The starting design was a minibinder of 87 residues, set against the DUF2384 domain-containing protein from Marinobacter. Its first two helices lay along the target's helical surface, while its third helix and neighbouring loops made further, largely nonpolar contacts.

Target sequence: MNHAPGETTIEQHRAGLKAAIRILQAWGIEGPDQARILNIDQALVDAPETIDTTAQSQLTKISYLLNIHASLKELFQNPENHSGFMMSINQNPPYYGQRPLDFVLTGKLEAIKEVFESLELLKYGQ

Starting binder sequence: SQEERLLALARELIELVKDEDDDDDDDDEDTLELEVQAIMSLMLLARGKFSGKPSSKDFSRYRYYLGDLDDDGNALRFRDRDLKDFR

Predicted complex (target, then binder):
């Protein structure tokens, strides 16, 4: 499998960006915060198919967002709990009284990674 | 298999994207399959960075704390009822 950073096509980036925007919308994040989190102009939030450049850190962040959504679907059968988990104050590590959504709202890759990793840990404890 | 699971999740993500505004003329099967493969490839990127690191012992402690706390009405146990009735 060739995993070179330049192998991701612009079409893959566009598909991932569209999905990430919908995921953020489903969690109740509004357009300006979507743009900030994804590190893109607001115009791209409104027309993600027009993106013409890629950055590896952006693709990695998109990947974590896609996987957070997937982990939520695997953990919770009731769809209300997908956004509900993100929006609810969580006393467990790593959140300690914050919402998982608050980690995503920082826009920081490491915070988004922590949300994904904590969800994966929950799956393996079942 | 892991690939089958990721493929199913990628299809669900594509359906999420298509609910809003893509009812136009680009719905052929080849385009949809390319989008599904693109999503799956992106999902693998983060998963390749995760595998094998967190300790199951640390997770056991996390689970017990999930079952104990929340003054705001959030159920934090994920073993039983909380995973199915969490609201």
């Amino acid at each position: 499998m060739n995993h070179a950073p330049g192998e991701t096509t612009i079409e893959q980036h566009r598909a991932g960006l569209k999905a990430a925007i919908r995921i953020l919308q489903a969690w109740g994040i509004e357009g300006p915060d979507q743009a900030r989190i994804l590190n893109i102009d607001q115009a791209l939030v409104d027309a993600p198919e027009t993106i013409d450049t890629t950055a590896q850190s952006q693709l990695t962040k998109i990947s974590y967002l896609l996987n957070i959504h997937a982990s939520l679907k695997e953990l919770f059968q009731n769809p209300e709990n997908h956004s509900g988990f993100m929006m609810s104050i969580n006393q467990n590590p790593p959140y300690y009284g914050q919402r998982p959504l608050d980690f995503v709202l920082t826009g920081k890759l490491e915070a988004i990674k922590e949300v994904f990793e904590s969800l994966e840990l929950l799956k393996y404890g079942q | 298999s892991q690939e089958e699971r990721l493929l199913a999740l990628a299809r669900e993500l594509i359906e999420l994207v298509k609910d809003e505004d893509d009812d136009d003329d680009d719905d052929d099967e080849d385009t949809l399959e390319l989008e599904v493969q693109a999503i799956m490839s992106l999902m693998l990127l983060a998963r390749g960075k995760f595998s094998g690191k967190p300790s199951s012992k640390d997770f056991s402690r996390y689970r017990y704390y999930l079952g104990d706390l929340d003054d705001d009405g959030n159920a934090l146990r994920f073993r039983d009822r909380d995973l199915k009735d969490f609201r």

All structures and binding outcomes described here were computed by a model, not measured in an experiment.

On the binder's first helix, L9, L13 and V17 provided packing, while R5, E12 and E20 formed salt bridges with target E74, K73 and R22. On the second, I39, L42 and M43 gathered around target L66, and R47 paired with target E120. Every mutation below was made in the binder, on the best design so far.

## Trial 1: A46S and F50K

With A46S and F50K, predicted binding was essentially unchanged. In the second helix, serine kept alanine's contacts with target S63 and Y64 and added a hydrogen bond to S63. In the following loop, lysine lost phenylalanine's packing against target F116, E117, E120 and Y124. A gain may have offset a loss, or neither mattered much. The starting design stayed in place.

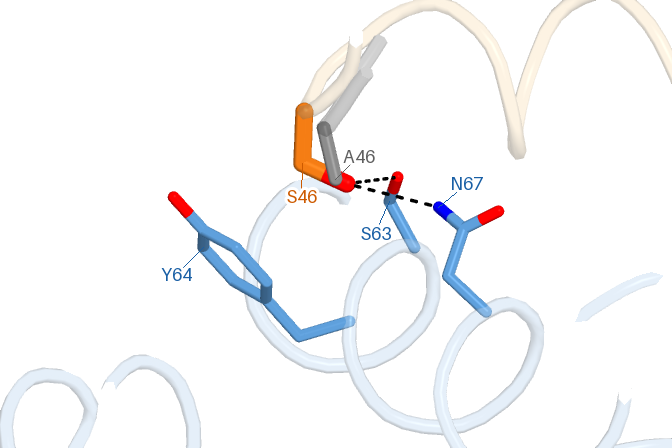
A46S beside target S63, Y64 and N67, with the old side chain in gray, the new one in orange and target residues in blue. Throughout, dashed lines are the polar contacts of just the one model drawn; the discussion ignores those that don't recur across predictions.

## Trial 2: L16F and L83Q

The design carrying L16F and L83Q scored far above the start. Leucine 16, in the first helix, had touched only target R22; in a shifted pose, phenylalanine also reached I23, A26 and H69. Glutamine at loop position 83 gave up leucine's contact with target F76. The broad aromatic ring plausibly filled that surface better, although the pair was not separated. Both mutations were carried forward.

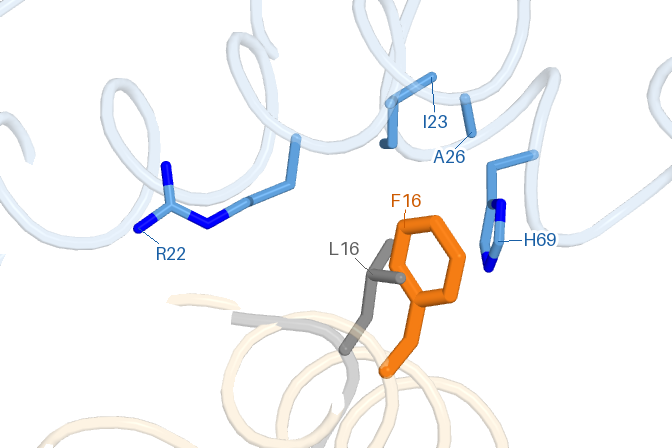
L16F with target R22, I23, A26 and H69.

## Trial 3: I39E and F50M

Combining I39E and F50M sharply reduced predicted binding. In the second helix, glutamate kept isoleucine's contact with target A15 but lost L66. Methionine 50 held target F116 but not E117 or E120, and salt bridges to target K73 and R22 disappeared as the pose moved. Placing a charge against nonpolar residues is costly, which makes I39E the likelier cause. Neither was kept.

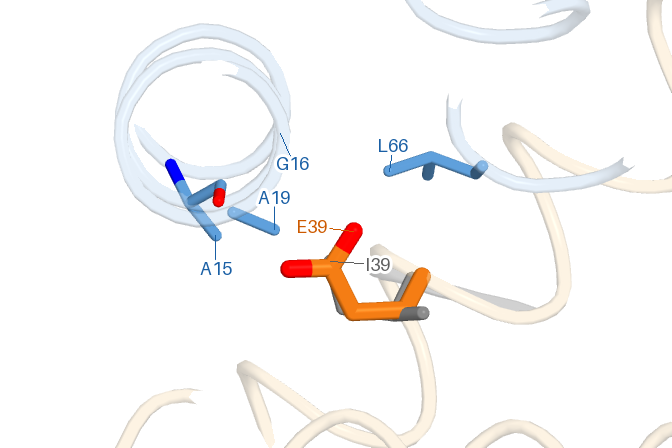
I39E with target A15, G16, A19 and L66.

## Trial 4: D26L and Y65W

D26L together with Y65W scored about level with the best design so far. Loop position 26 had no stable target contact with either side chain. In the third helix, tryptophan reached target P93, which tyrosine had not steadily touched. Aromatic rings often pack well on proline, but the pair brought no clear benefit and was dropped.

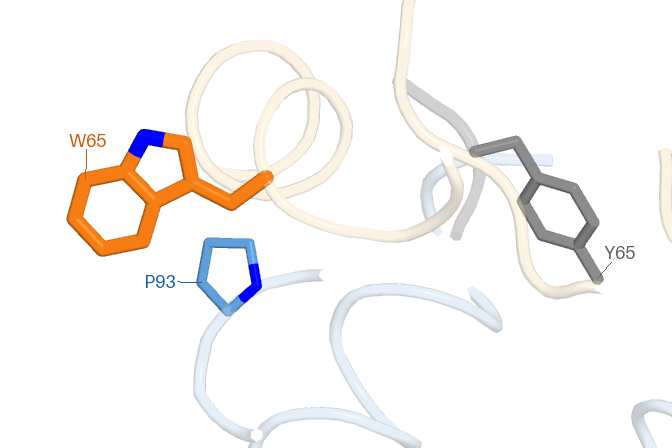
Y65W near target P93, with the old binder laid onto the new pose.

## Trial 5: A46M and D80K

Predicted binding was reduced by A46M and D80K. Methionine kept alanine's contacts and extended to target N67 and F116, while loop position 80 remained free of stable contacts. However, the pose shifted, binder M43 lost its packing on target N67, and binder R47 lost its salt bridge to target E120. The longer side chain may have crowded its neighbours. Both mutations were discarded.

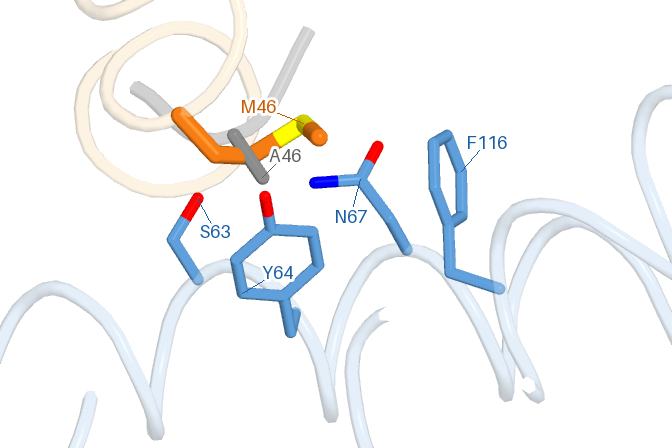
A46M with target S63, Y64, N67 and F116.

## Trial 6: E20I and R81Q

E20I and R81Q left predicted binding about the same. In the first helix, glutamate had only grazed target R22 and Q25, whereas isoleucine packed on R22. Glutamine at loop position 81 lost arginine's faint contact with target N81. These modest changes did not displace the best design so far.

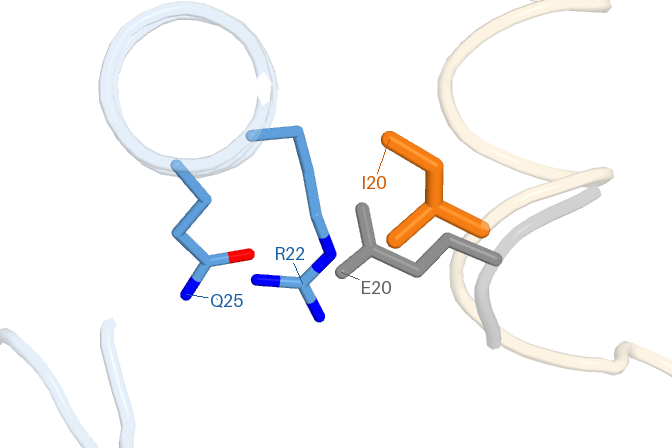
E20I with target R22 and Q25.

## Trial 7: Y65L

On its own, Y65L scored neither clearly above nor below the best design so far. Leucine packed on target P93 and L122, where tyrosine had no lasting contact. As with tryptophan, extra nonpolar contact here did not translate into a predicted gain, and tyrosine stayed.

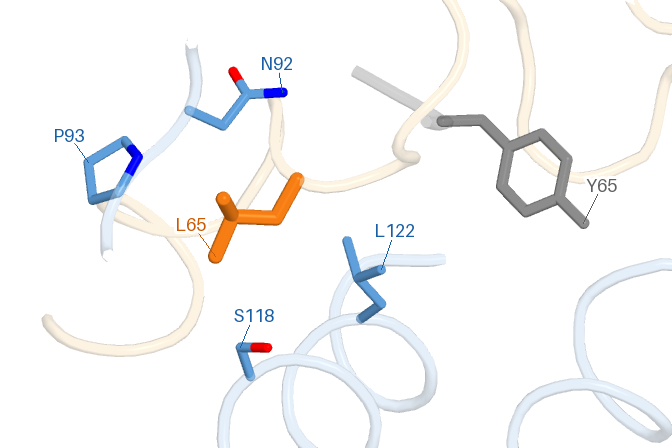
Y65L with target N92, P93, S118 and L122, the old binder laid onto the new pose.

## Trial 8: A38L and A75L

After A38L and A75L, predicted binding was effectively unchanged. Leucine 38, in the second helix, kept alanine's packing on target Q12, added E11 and made a backbone hydrogen bond to Q12. Loop leucine 75 newly touched target F76. The shifted pose accommodated both larger side chains without evident profit, so neither was retained.

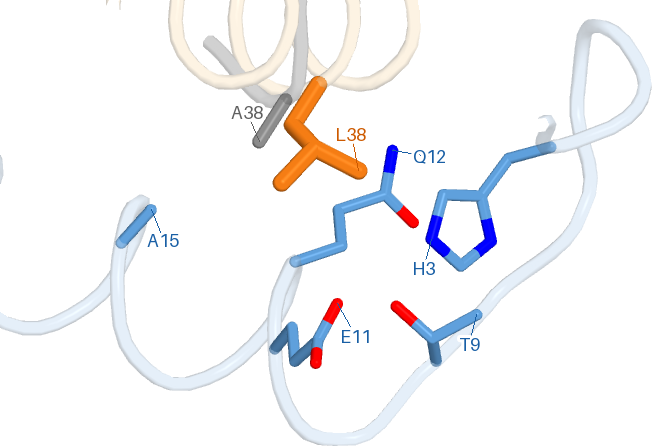
A38L with target H3, T9, E11, Q12 and A15.

## Trial 9: D82L

D82L made no appreciable difference to predicted binding. Neither aspartate nor leucine at this loop position held a contact with the target, so the added hydrophobic surface apparently found no partner. The pose moved and gained contacts elsewhere, but the mutation was not adopted.

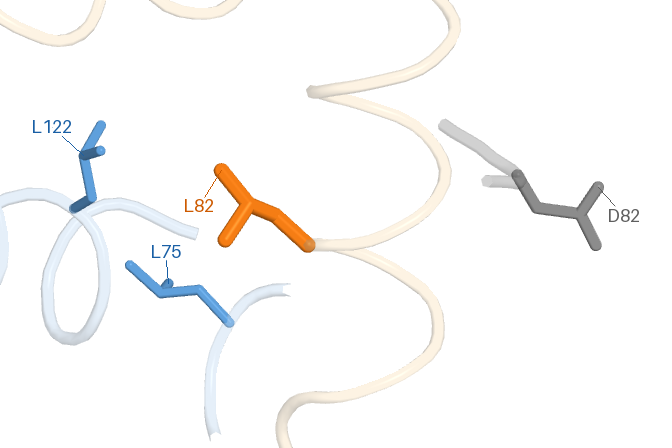
D82L with target L75 and L122, the old binder laid onto the new pose.

## Trial 10: R47D and F78Y

The variant with R47D and F78Y scored below the best design so far. Arginine, in the second helix, had hydrogen-bonded to target N67 and paired with E120; the short aspartate only brushed N67. Loop position 78, lacking stable contacts as phenylalanine, now packed on target F76, F85 and L122 and hydrogen-bonded to N90. The charge reversal near an acidic target residue probably outweighed those gains. Both were set aside.

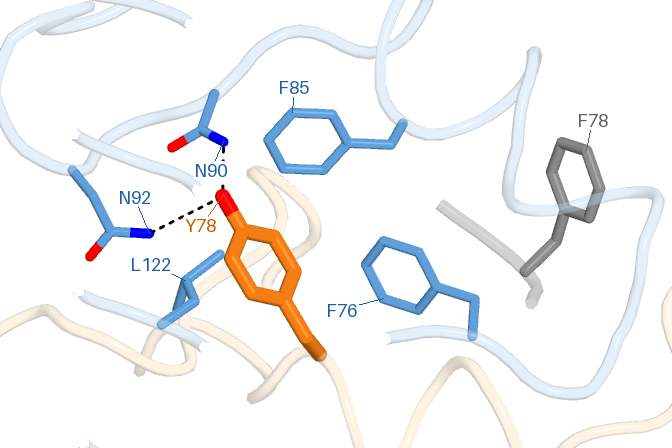
F78Y with target F76, F85, N90, N92 and L122, the old binder laid onto the new pose.

## Trial 11: L13I and D30E

L13I and D30E improved predicted binding. In the first helix, isoleucine touched target L66 and H69 just as leucine had, and position 30, in the second helix, made no steady contact before or after. Elsewhere, binder E20 gained a salt bridge to target R22, and binder L66 packed on target F76. The mutated residues' own contacts did not explain the improvement. This became the best design so far.

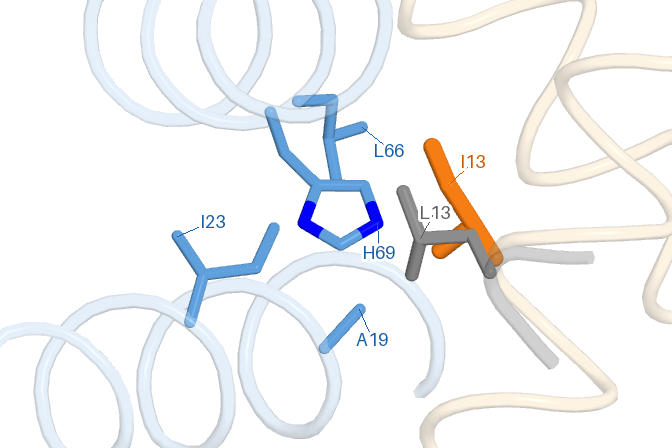
L13I with target A19, I23, L66 and H69.

## Trial 12: F86Y

Predicted binding held steady with F86Y. Near the binder's C-terminus, phenylalanine had packed on target F76, while tyrosine, with its added hydroxyl, made only glancing contact. That packing seemed to contribute little, and phenylalanine remained.

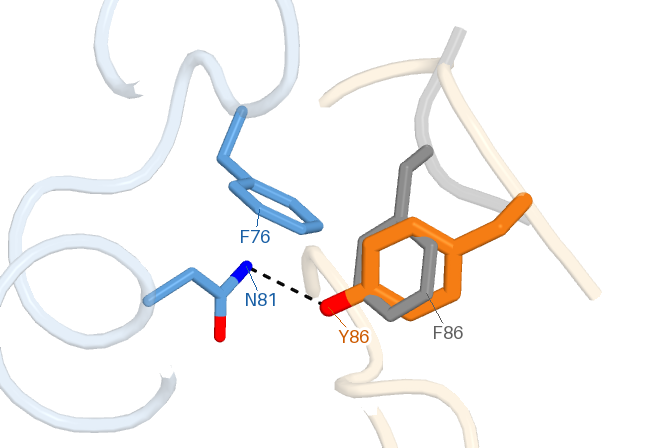
F86Y with target F76 and N81, the old binder laid onto the new pose.

## Trial 13: L42M and F86N

The pair L42M and F86N scored on a par with the best design so far. In a shifted pose, the flexible methionine traded leucine's packing on target L66 for Q12, L59 and I62, preserving the backbone hydrogen bond to S63. Asparagine 86 lost target F76. One set of contacts seemed about as good as the other, and neither mutation was kept.

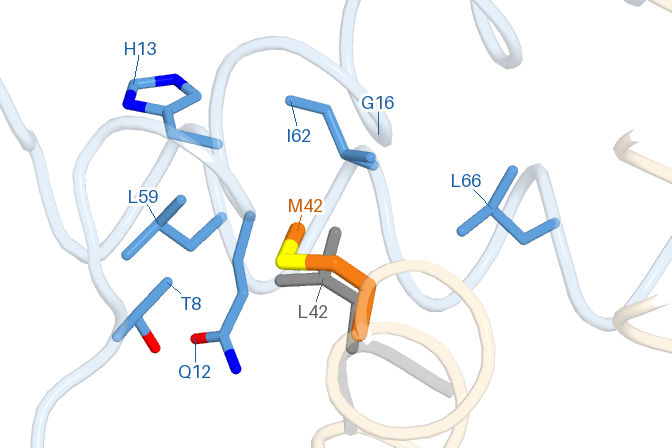
L42M with target T8, Q12, H13, G16, L59, I62 and L66.

## Trial 14: Y62S and F86L

With Y62S and F86L, predicted binding again showed little change. In the third helix, serine lost tyrosine's packing on target N92 and L122, and leucine 86 did not hold target F76. Binder R61 gained hydrogen bonds to the backbone of target L122 and K123, perhaps compensating. Both aromatic rings appeared replaceable, but the mutations were not carried forward.

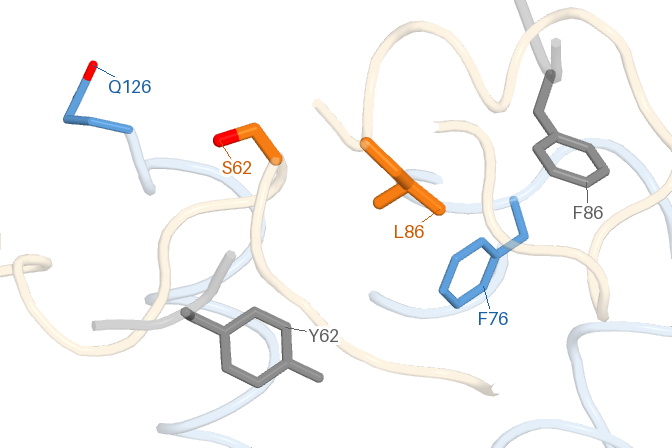
F86L and Y62S with target F76 and Q126, the old binder laid onto the new pose.

## Trial 15: F16I and L69K

Introducing F16I and L69K reduced predicted binding. Isoleucine retained only target R22, losing the ring's contacts with I23, A26 and H69. Loop position 69 gave up only faint contacts with target G84 and S88. Together with trial 2, this suggested that the ring at position 16 mattered, though it was never changed alone. Both mutations were rejected.

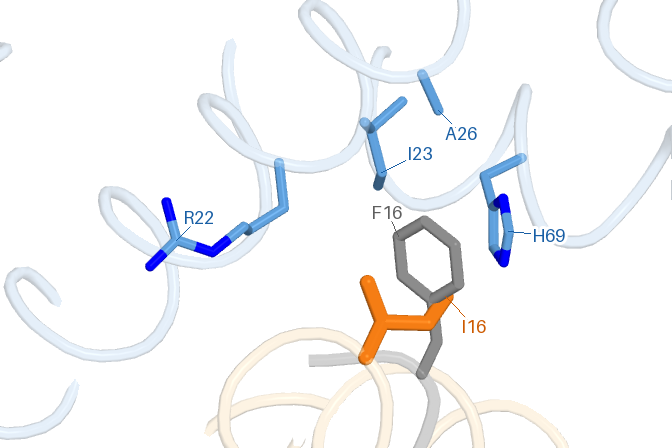
F16I with target R22, I23, A26 and H69.

## Trial 16: E20I

E20I, this time alone, scored above the best design so far and was kept. Isoleucine gave up glutamate's salt bridge to target R22 but still packed on that residue, and binder D21 joined the packing as the pose shifted. Arginine's long hydrocarbon stem can suit a nonpolar partner. The same mutation brought no gain in trial 6, however, so its benefit may depend on the accompanying mutations.

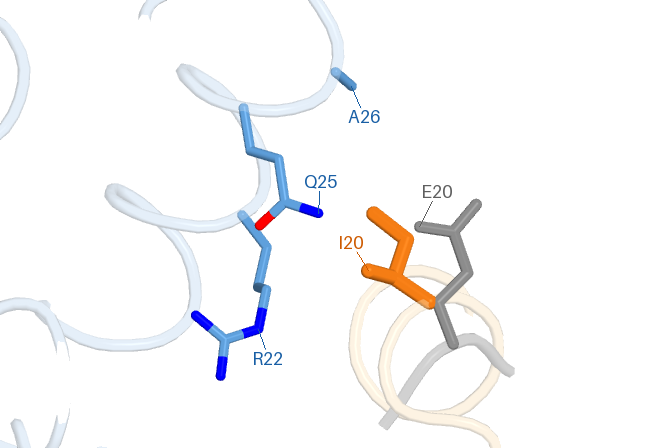
E20I with target R22, Q25 and A26.

## The final design

The best design overall carried L13I, L16F, E20I, D30E and L83Q. It scored far above the start, with a confidently predicted interface.

Final binder sequence: SQEERLLALAREIIEFVKDIDDDDDDDDEETLELEVQAIMSLMLLARGKFSGKPSSKDFSRYRYYLGDLDDDGNALRFRDRDQKDFR

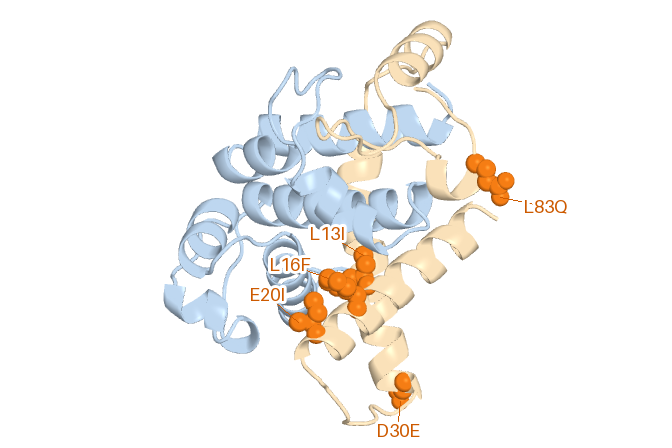
The final complex, with the target in pale blue, the binder in pale orange and side chains that differ from the start as orange spheres.

The predictions favored an interface carried by the binder's first two helices. On the first, they favored an aromatic ring at position 16, spanning target R22, I23, A26 and H69, flanked by branched nonpolar residues at 13 and 20. Binder R5, E12 and D21 supplied complementary charges, with D21 pairing with target K18 and R22.

On the second helix, they favored nonpolar side chains at 39 and 42, a small residue at 46 against target S63 and Y64, and arginine at 47 for target N67 and E120. The changes to avoid, each inferred from paired mutations, were an acidic residue at 39 or 47, a long side chain at 46 and loss of the ring at 16. Adding contacts from the third helix or the C-terminal loop brought no clear predicted gain.